Design review of a minibinder against a discoidin domain-containing protein

The target is a discoidin domain-containing protein from Bacillales, possibly just one domain of it.

Target sequence: MYAIYDKANVDVTVTGQTGLVKIPQAQMTATSTSFQPGDDPSNALDGDVNTWWHIKWFGTDPLPQSIILNLGGAYKISKLDYLPRPDGGNGTITAYNIYVSQDGVQYTKVASGAWLQNNLLKEVNFAPVNASYIKLEATAGSGGFASASELNVYKIIEAPTLQYGNVRRKAGHCSSSGEIGT

Starting binder sequence: DLLKRKLRFEKGKPNILEAEGLIFKFYSEYHAEVYDKKGNLIDSIKKKKPIEEYLKPILEKIFKQ

A model of the two together, with the target as the first chain:
């Protein structure tokens, strides 16, 4: 009895989908262990690629130096990207550590690595972790400096769940009846 | 304003000053570039406010000797 199946059913939607989303830069704040006045750490969060955080270059501060982002909330995070200065000047970070913290006092290292010395976007992925703060520590950089044009941090989110009566299996989220989760 | 009192700004003729092992090219009261002695660009400072606001300790050393 197979002719009974021509009823149109709404397809099954996926429940509980995971994705990565940028934490809005506007809710974050930045501090650093060193900066040249005018190249403040907040320049890494302003969405303007032509401004940058730069460590002190007048009476220099030697590496390692760090920039710390307060995420503006507690999130499960797994990725940071780093945009160097577009002008090819000093401070392209070439060796780094990533630390996270829930309280801004105790930090745990979650990644370390190296980046090529060019002005292309860099990224680092790490095991998902709950954090309210992330620290990028530069241990090497061009000219012996560190700078950052833009920094972004990615949080893990779950898409809103939609259910229909004739559920067959999970699939992608359904946008036709979904509400945006906040 | 130290920059306006100590320097004359003419188009195409940046004021080039050396201090603390750095080379400063001042294009206007709003725009400067900083180089090392090998000619590598360290920083480009272009602001909507006078750059003296950000460079005061440096300018004091440049003009006090």
């Amino acid at each position: 009895m197979y002719a009974i199946y021509d009823k149109a059913n709404v397809d099954v939607t996926v429940t509980g989908q995971t994705g990565l989303v940028k934490i809005p830069q506007a809710q974050m704040t930045a501090t650093s262990t060193s900066f040249q006045p005018g190249d403040d750490p907040s320049n890494a969060l302003d969405g303007d690629v032509n401004t940058w955080w730069h460590i002190k270059w007048f009476g220099t501060d030697p590496l390692p130096q760090s920039i710390i982002l307060n995420l503006g909330g507690a999130y499960k995070i797994s990725k940071l990207d780093y945009l160097p200065r577009p002008d090819g000047g000093n401070g392209t970070i070439t060796a780094y550590n990533i630390y996270v913290s829930q309280d801004g006092v105790q930090y745990t290292k979650v990644a370390s690595g190296a980046w090529l010395q060019n002005n292309l976007l860099k990224e680092v992925n790490f095991a998902p972790v709950n954090a309210s703060y992330i620290k990028l520590e530069a241990t090497a950089g061009s000219g012996g400096f560190a700078s950052a044009s833009e920094l972004n941090v990615y949080k893990i989110i779950e898409a809103p769940t939609l259910q229909y009566g004739n559920v067959r299996r999970k699939a992608g989220h359904c946008s036709s009846s979904g509400e945006i989760g906040t | 304003d130290l920059l306006k009192r100590k320097l004359r700004f003419e188009k195409g003729k940046p004021n080039i000053l050396e201090a603390e092992g750095l080379i400063f090219k001042f294009y206007s009261e709003y725009h400067a570039e900083v180089y090392d002695k090998k000619g590598n660009l360290i920083d480009s400072i272009k602001k909507k406010k006078p750059i003296e606001e950000y460079l005061k300790p440096i300018l004091e050393k440049i003009f006090k000797q």

All structures here are model-generated, and every effect on binding is predicted from them rather than measured.

The first candidate carries Y54N, in the binder's second helix, where Tyr54 rests against the target's Pro37 and Gly38. As modeled, this replacement appears to impair binding severely. Asn54 only grazes those residues, probably because a small polar amide cannot cover the loop as an aromatic ring does. The starting design remains the parent sequence.

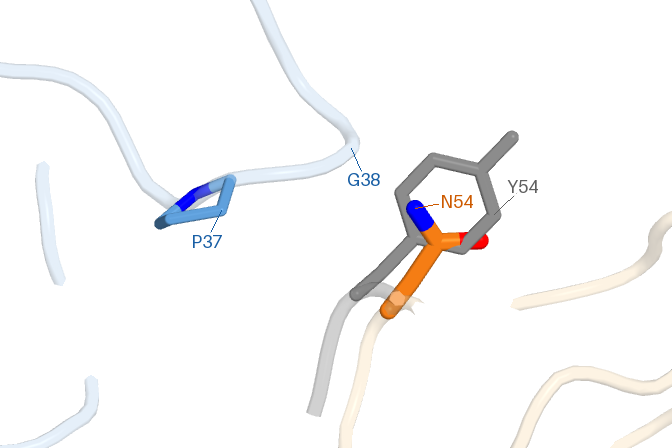
Y54N beside target Pro37 and Gly38, with the old side chain gray, the new one orange and target residues blue. The close-ups each come from a single predicted structure, whose polar contacts are dashed; a bond that most other predictions lack is treated as absent in the text.

I58V changes a residue of the same helix that lies against the target's Trp57 and Phe58. This candidate is predicted to bind more tightly than the parent sequence. Val58 keeps only the Phe58 contact. A smaller hydrophobic side chain may let the helix settle more comfortably, though the contacts alone do not explain the gain. I58V is carried forward.

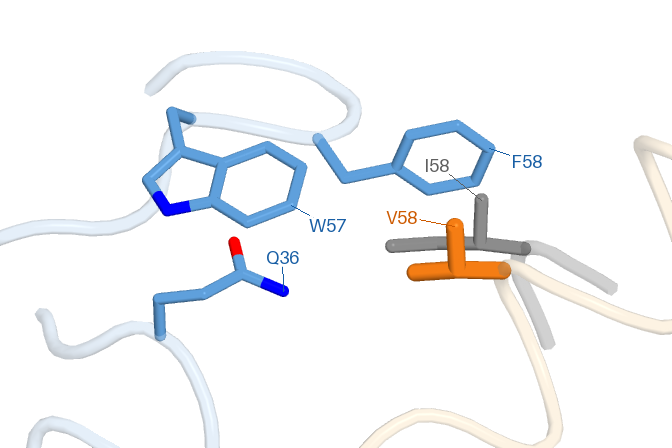
I58V with target Gln36, Trp57 and Phe58.

Consider D43E with Y54V. Binder Asp43, on the fourth strand, hydrogen-bonds to the target's Trp52 and Trp57, leans on the latter, and sits near the like charge of target Asp39. Binder Tyr54 now touches target Gly38. Relative to the parent sequence, predicted affinity is sharply lowered. No reliable bound arrangement emerges, and neither replacement can be blamed individually.

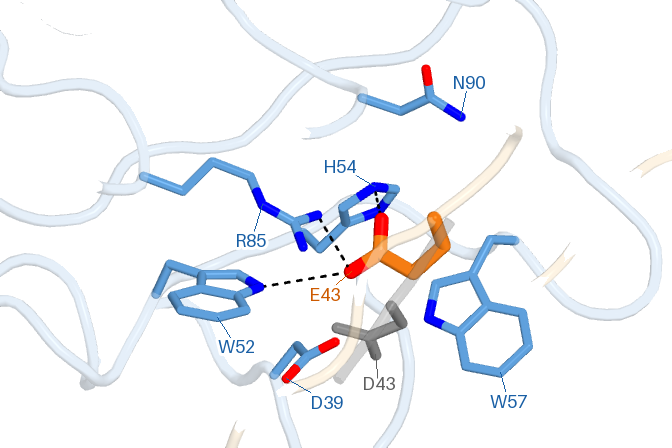
D43E among target Asp39, Trp52, Trp57 and nearby residues.

The next candidate pairs V34I with K47A. Binder Val34, on the third strand, touches target Trp57, while Lys47, in a binder loop, hydrogen-bonds to the backbone of target Gly38. Modeled together, the replacements appear to weaken binding greatly, and the binder's placement becomes uncertain. Added bulk, the loss of the lysine's hydrogen bond, or both could be responsible.

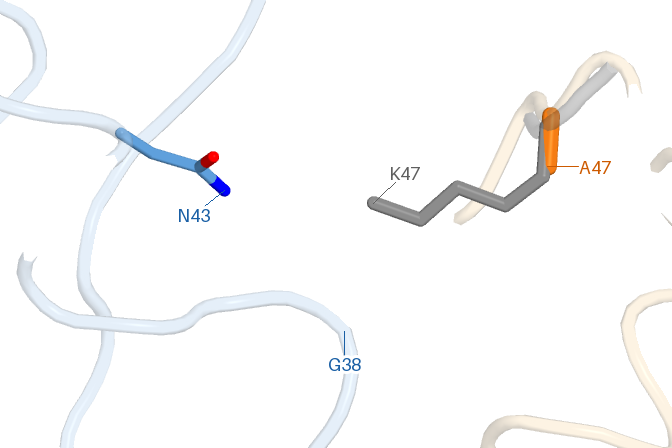
K47A near target Gly38 and Asn43, with the candidate laid onto the parent's pose.

P57V replaces a proline in the binder's second helix that only brushes target Phe58. This variant is predicted to bind far less tightly than the parent sequence, and it cannot be placed with confidence. So faint a contact does not explain the loss; the proline may instead help shape the helix.

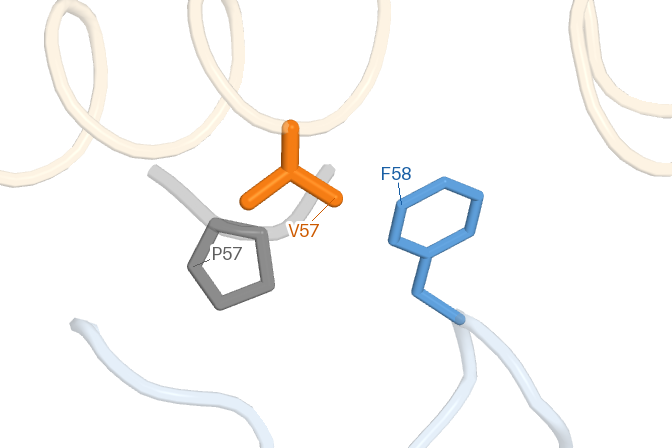
P57V beside target Phe58.

Take E20G, in a binder loop where Glu20 lies against target Phe58. Computed affinity falls far below that of the parent sequence. Gly20 makes no lasting contact, and binder Leu22 and Phe24 lose target Trp57, although binder Ile62 gains Phe58. Removing the side chain and freeing the backbone plausibly unsettles the adjoining strand.

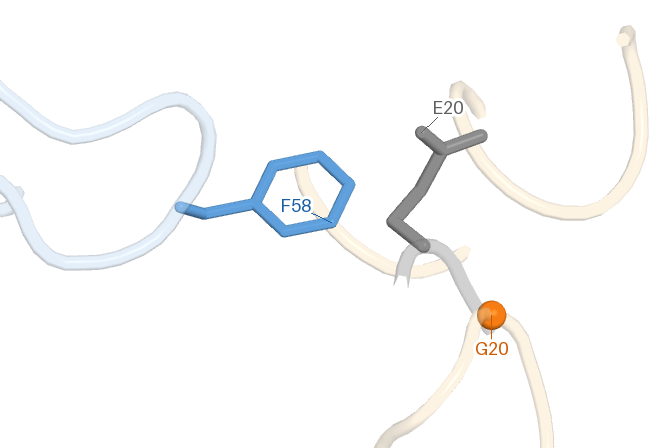
E20G beside target Phe58.

L22M and I45V alter the binder's second and fourth strands, at positions that both touch target Trp57. In the model, this pair appears to impair binding. Met22 reaches both Trp57 and Phe58, and binder Leu41 gains contact with target Asp87 and a backbone-to-backbone hydrogen bond with target Asn90. Val45, however, has no consistent contact. That loss may outweigh the gains, but the two effects cannot be separated.

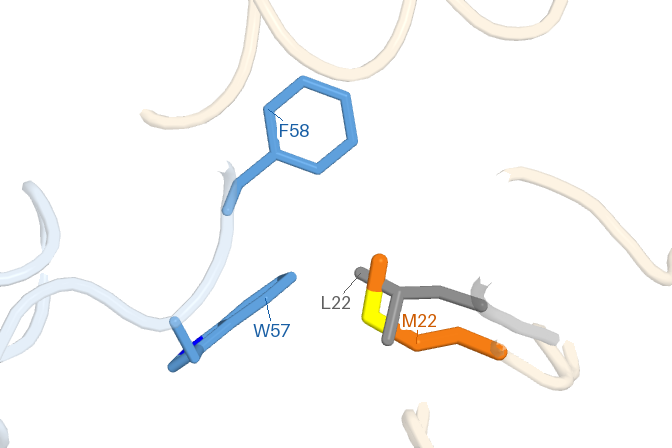
L22M with target Trp57 and Phe58.

Another candidate combines L22Q and Y54K, where binder Leu22 meets target Trp57 and binder Tyr54 meets target Gly38. It is expected to bind much more weakly than the parent sequence. No dependable pose is found. Both replacements put flexible polar side chains at packing positions, a plausible cost in either place.

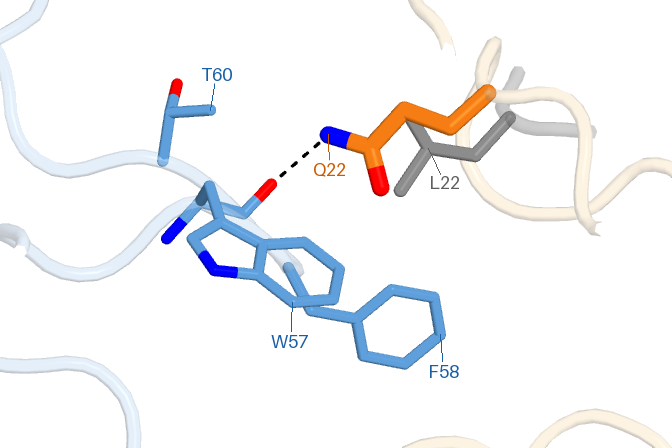
L22Q with target Trp57, Phe58 and Thr60.

Now consider V34L with K61D. Binder Val34 contacts target Trp57, and Lys61, in the binder's second helix, lies along target Phe58. Predicted affinity is greatly lowered, and the bound position is unresolved. Leucine may fit poorly, and aspartate lacks the long hydrocarbon stem that lysine can lay on a ring, but neither explanation is isolated.

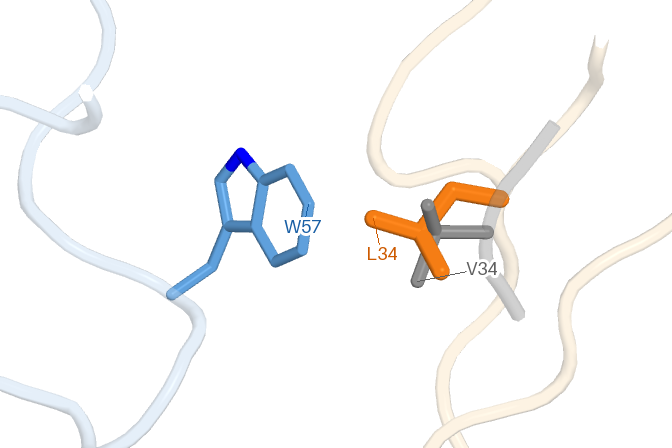
V34L beside target Trp57.

D43Y replaces the binder aspartate that hydrogen-bonds to target Trp52 and Trp57, close to target Asp39. When modeled, it appears to impair binding severely. Tyr43 hydrogen-bonds to Asp39 and presses against target His54 and Trp57, but the binder shifts. The backbones of its Leu41 and Ile42 bond to target Asn90, and Ile42 reaches target Phe145 while losing its bond to target Arg85. Binder Leu22 and Ser44 leave Trp57 and Trp52, respectively. In this sequence, accommodating the ring seems to cost more than it returns.

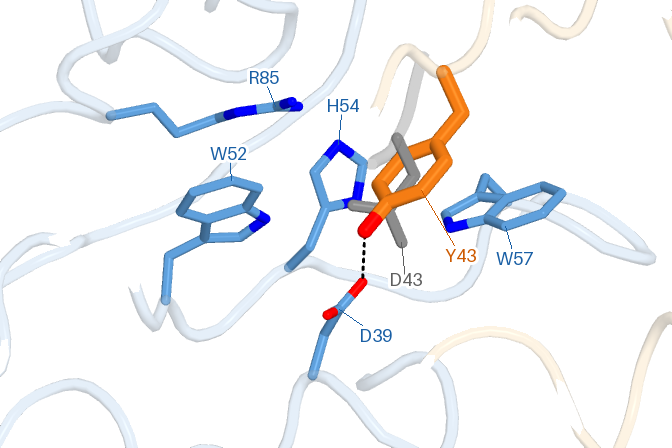
D43Y among target Asp39, Trp52, His54, Trp57 and Arg85.

V34I alone adds one carbon to a binder side chain touching target Trp57. This candidate is predicted to bind far less tightly than the parent sequence. Ile34 still touches Trp57, so the contacts offer no explanation. A tight space is a reasonable inference, consistent with both earlier pairs that enlarged this residue.

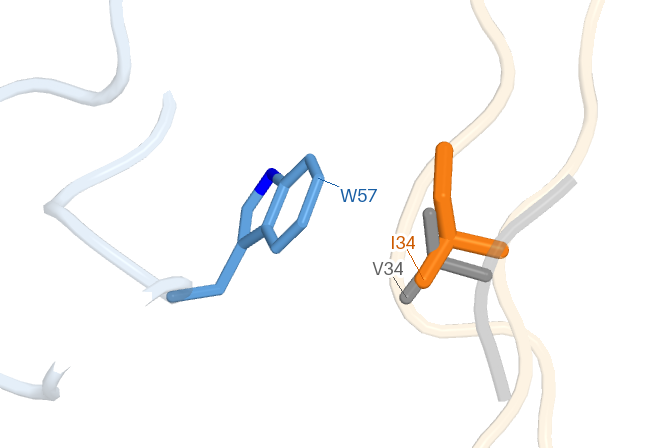
V34I beside target Trp57.

Consider L41I together with D43Y. Leu41, in a binder loop, only skims the target's Arg85, Asp87 and Asn90, while binder Asp43 bonds to target Trp52 and Trp57 near Asp39. Relative to the parent sequence, predicted affinity is raised, and both replacements are carried forward. Tyr43 hydrogen-bonds to target Asp39 and Trp52 and nestles against Asp39, His54 and Trp57. The backbones of binder Ile41 and Ile42 bond to target Asn90, and Ile42 meets target Phe145. The backbone bond to target Arg85 passes from binder Ile42 to Ser44, while binder Leu22 and Ser44 again lose their tryptophan contacts.

Since D43Y alone fares badly on the same parent, L41I makes the difference here, although its effect without the tyrosine is unknown. Isoleucine favors an extended backbone and may position the neighboring strand so that tyrosine relieves the charge repulsion while keeping a bond to Trp52.

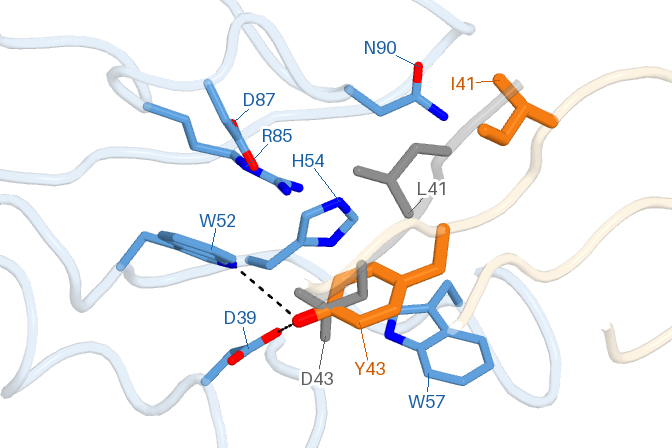
D43Y and L41I with target Asp39, Trp52, His54, Trp57, Arg85, Asp87 and Asn90.

Y43E exchanges that binder tyrosine, with its contacts to target Asp39, Trp52, His54 and Trp57, for an acid. The modeled replacement appears to weaken binding greatly. Glu43 touches Trp57 and forms a salt bridge with target Arg85, but returns negative charge beside Asp39. Binder Ser44 loses its bonds to Arg85, and binder Lys47 its bond to the backbone of target Asn50. Repulsion and lost hydrogen bonds probably outweigh new packing by binder Ala19, Ile45 and Tyr54.

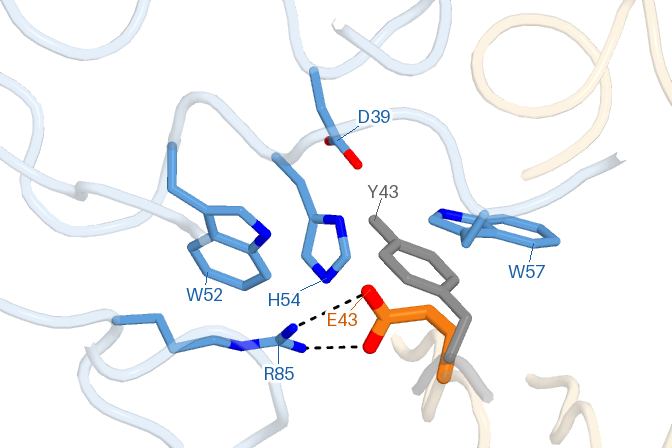
Y43E among target Asp39, Trp52, His54, Trp57 and Arg85.

F24L falls on the binder's second strand, where Phe24 contacts both target Trp57 and Phe58. The candidate is predicted to bind much less tightly than the parent sequence. Leu24 scarcely reaches Phe58. Binder Ala19 gains that ring, but binder Ile42 loses Trp57 and Ser44 loses a bond to target Arg85. Leucine is probably too small to span the aromatic pair.

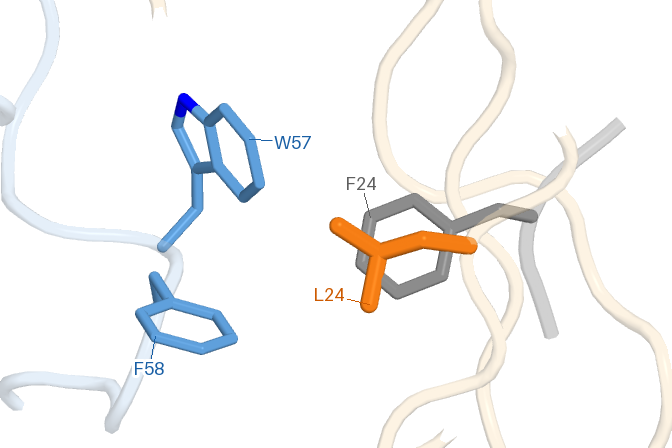
F24L with target Trp57 and Phe58.

Take Y43K with I62Y. Binder Tyr43 sits among target Asp39, Trp52, His54 and Trp57, and Ile62, in the binder's second helix, touches target Phe58. Computed affinity is sharply lowered relative to the parent sequence, with no trustworthy pose. Lysine could complement Asp39, but losing the ring, adding bulk at position 62, or both may matter more.

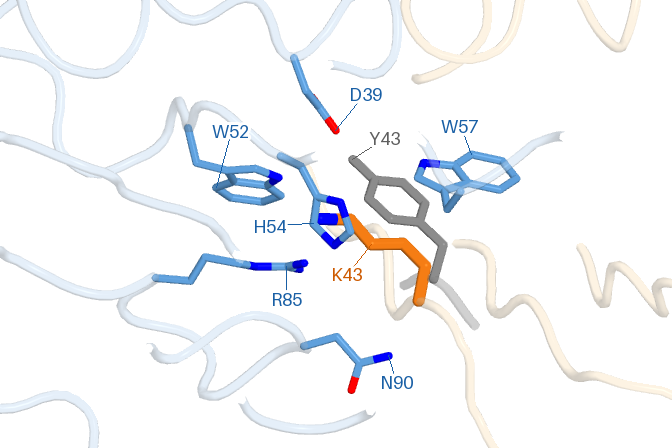
Y43K near target Asp39, Trp52, His54 and Trp57, with the candidate laid onto the parent's pose.

The best design overall carries L41I, D43Y and I58V. It is predicted to bind far better than the starting design, with a confidently modeled interface.

Final binder sequence: DLLKRKLRFEKGKPNILEAEGLIFKFYSEYHAEVYDKKGNIIYSIKKKKPIEEYLKPVLEKIFKQ

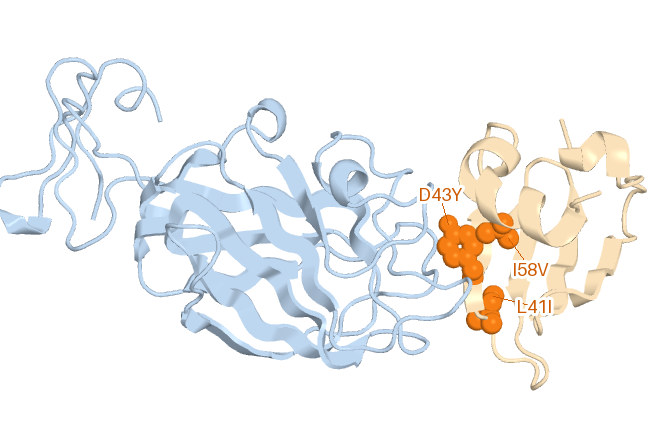
The final complex, with the target pale blue, the binder pale orange and side chains that differ from the start as orange spheres.

The predictions favor a closely fitted, largely hydrophobic cradle around the target's Trp57 and Phe58. On the binder, that means an aromatic ring at 24 and compact valines at 34 and 58, supported by Leu22, Ile42, Leu55, Ile62 and the long side chains of Glu20 and Lys61. Beside target Asp39, Trp52 and His54, they favor binder Tyr43, provided Ile41 accompanies it. Hydrogen bonds complete the interface, from the backbones of binder residues 41 and 42 to target Asn90, from binder Ser44 to target Arg85, and from binder Lys47 to the backbone of target Asn50.

On the binder, the predictions argue against an acid at 43, extra bulk at 34, a smaller side chain at 24, glycine at 20 and valine in place of Pro57. Tyr54 is also worth keeping, although the evidence for it comes from the earlier interface.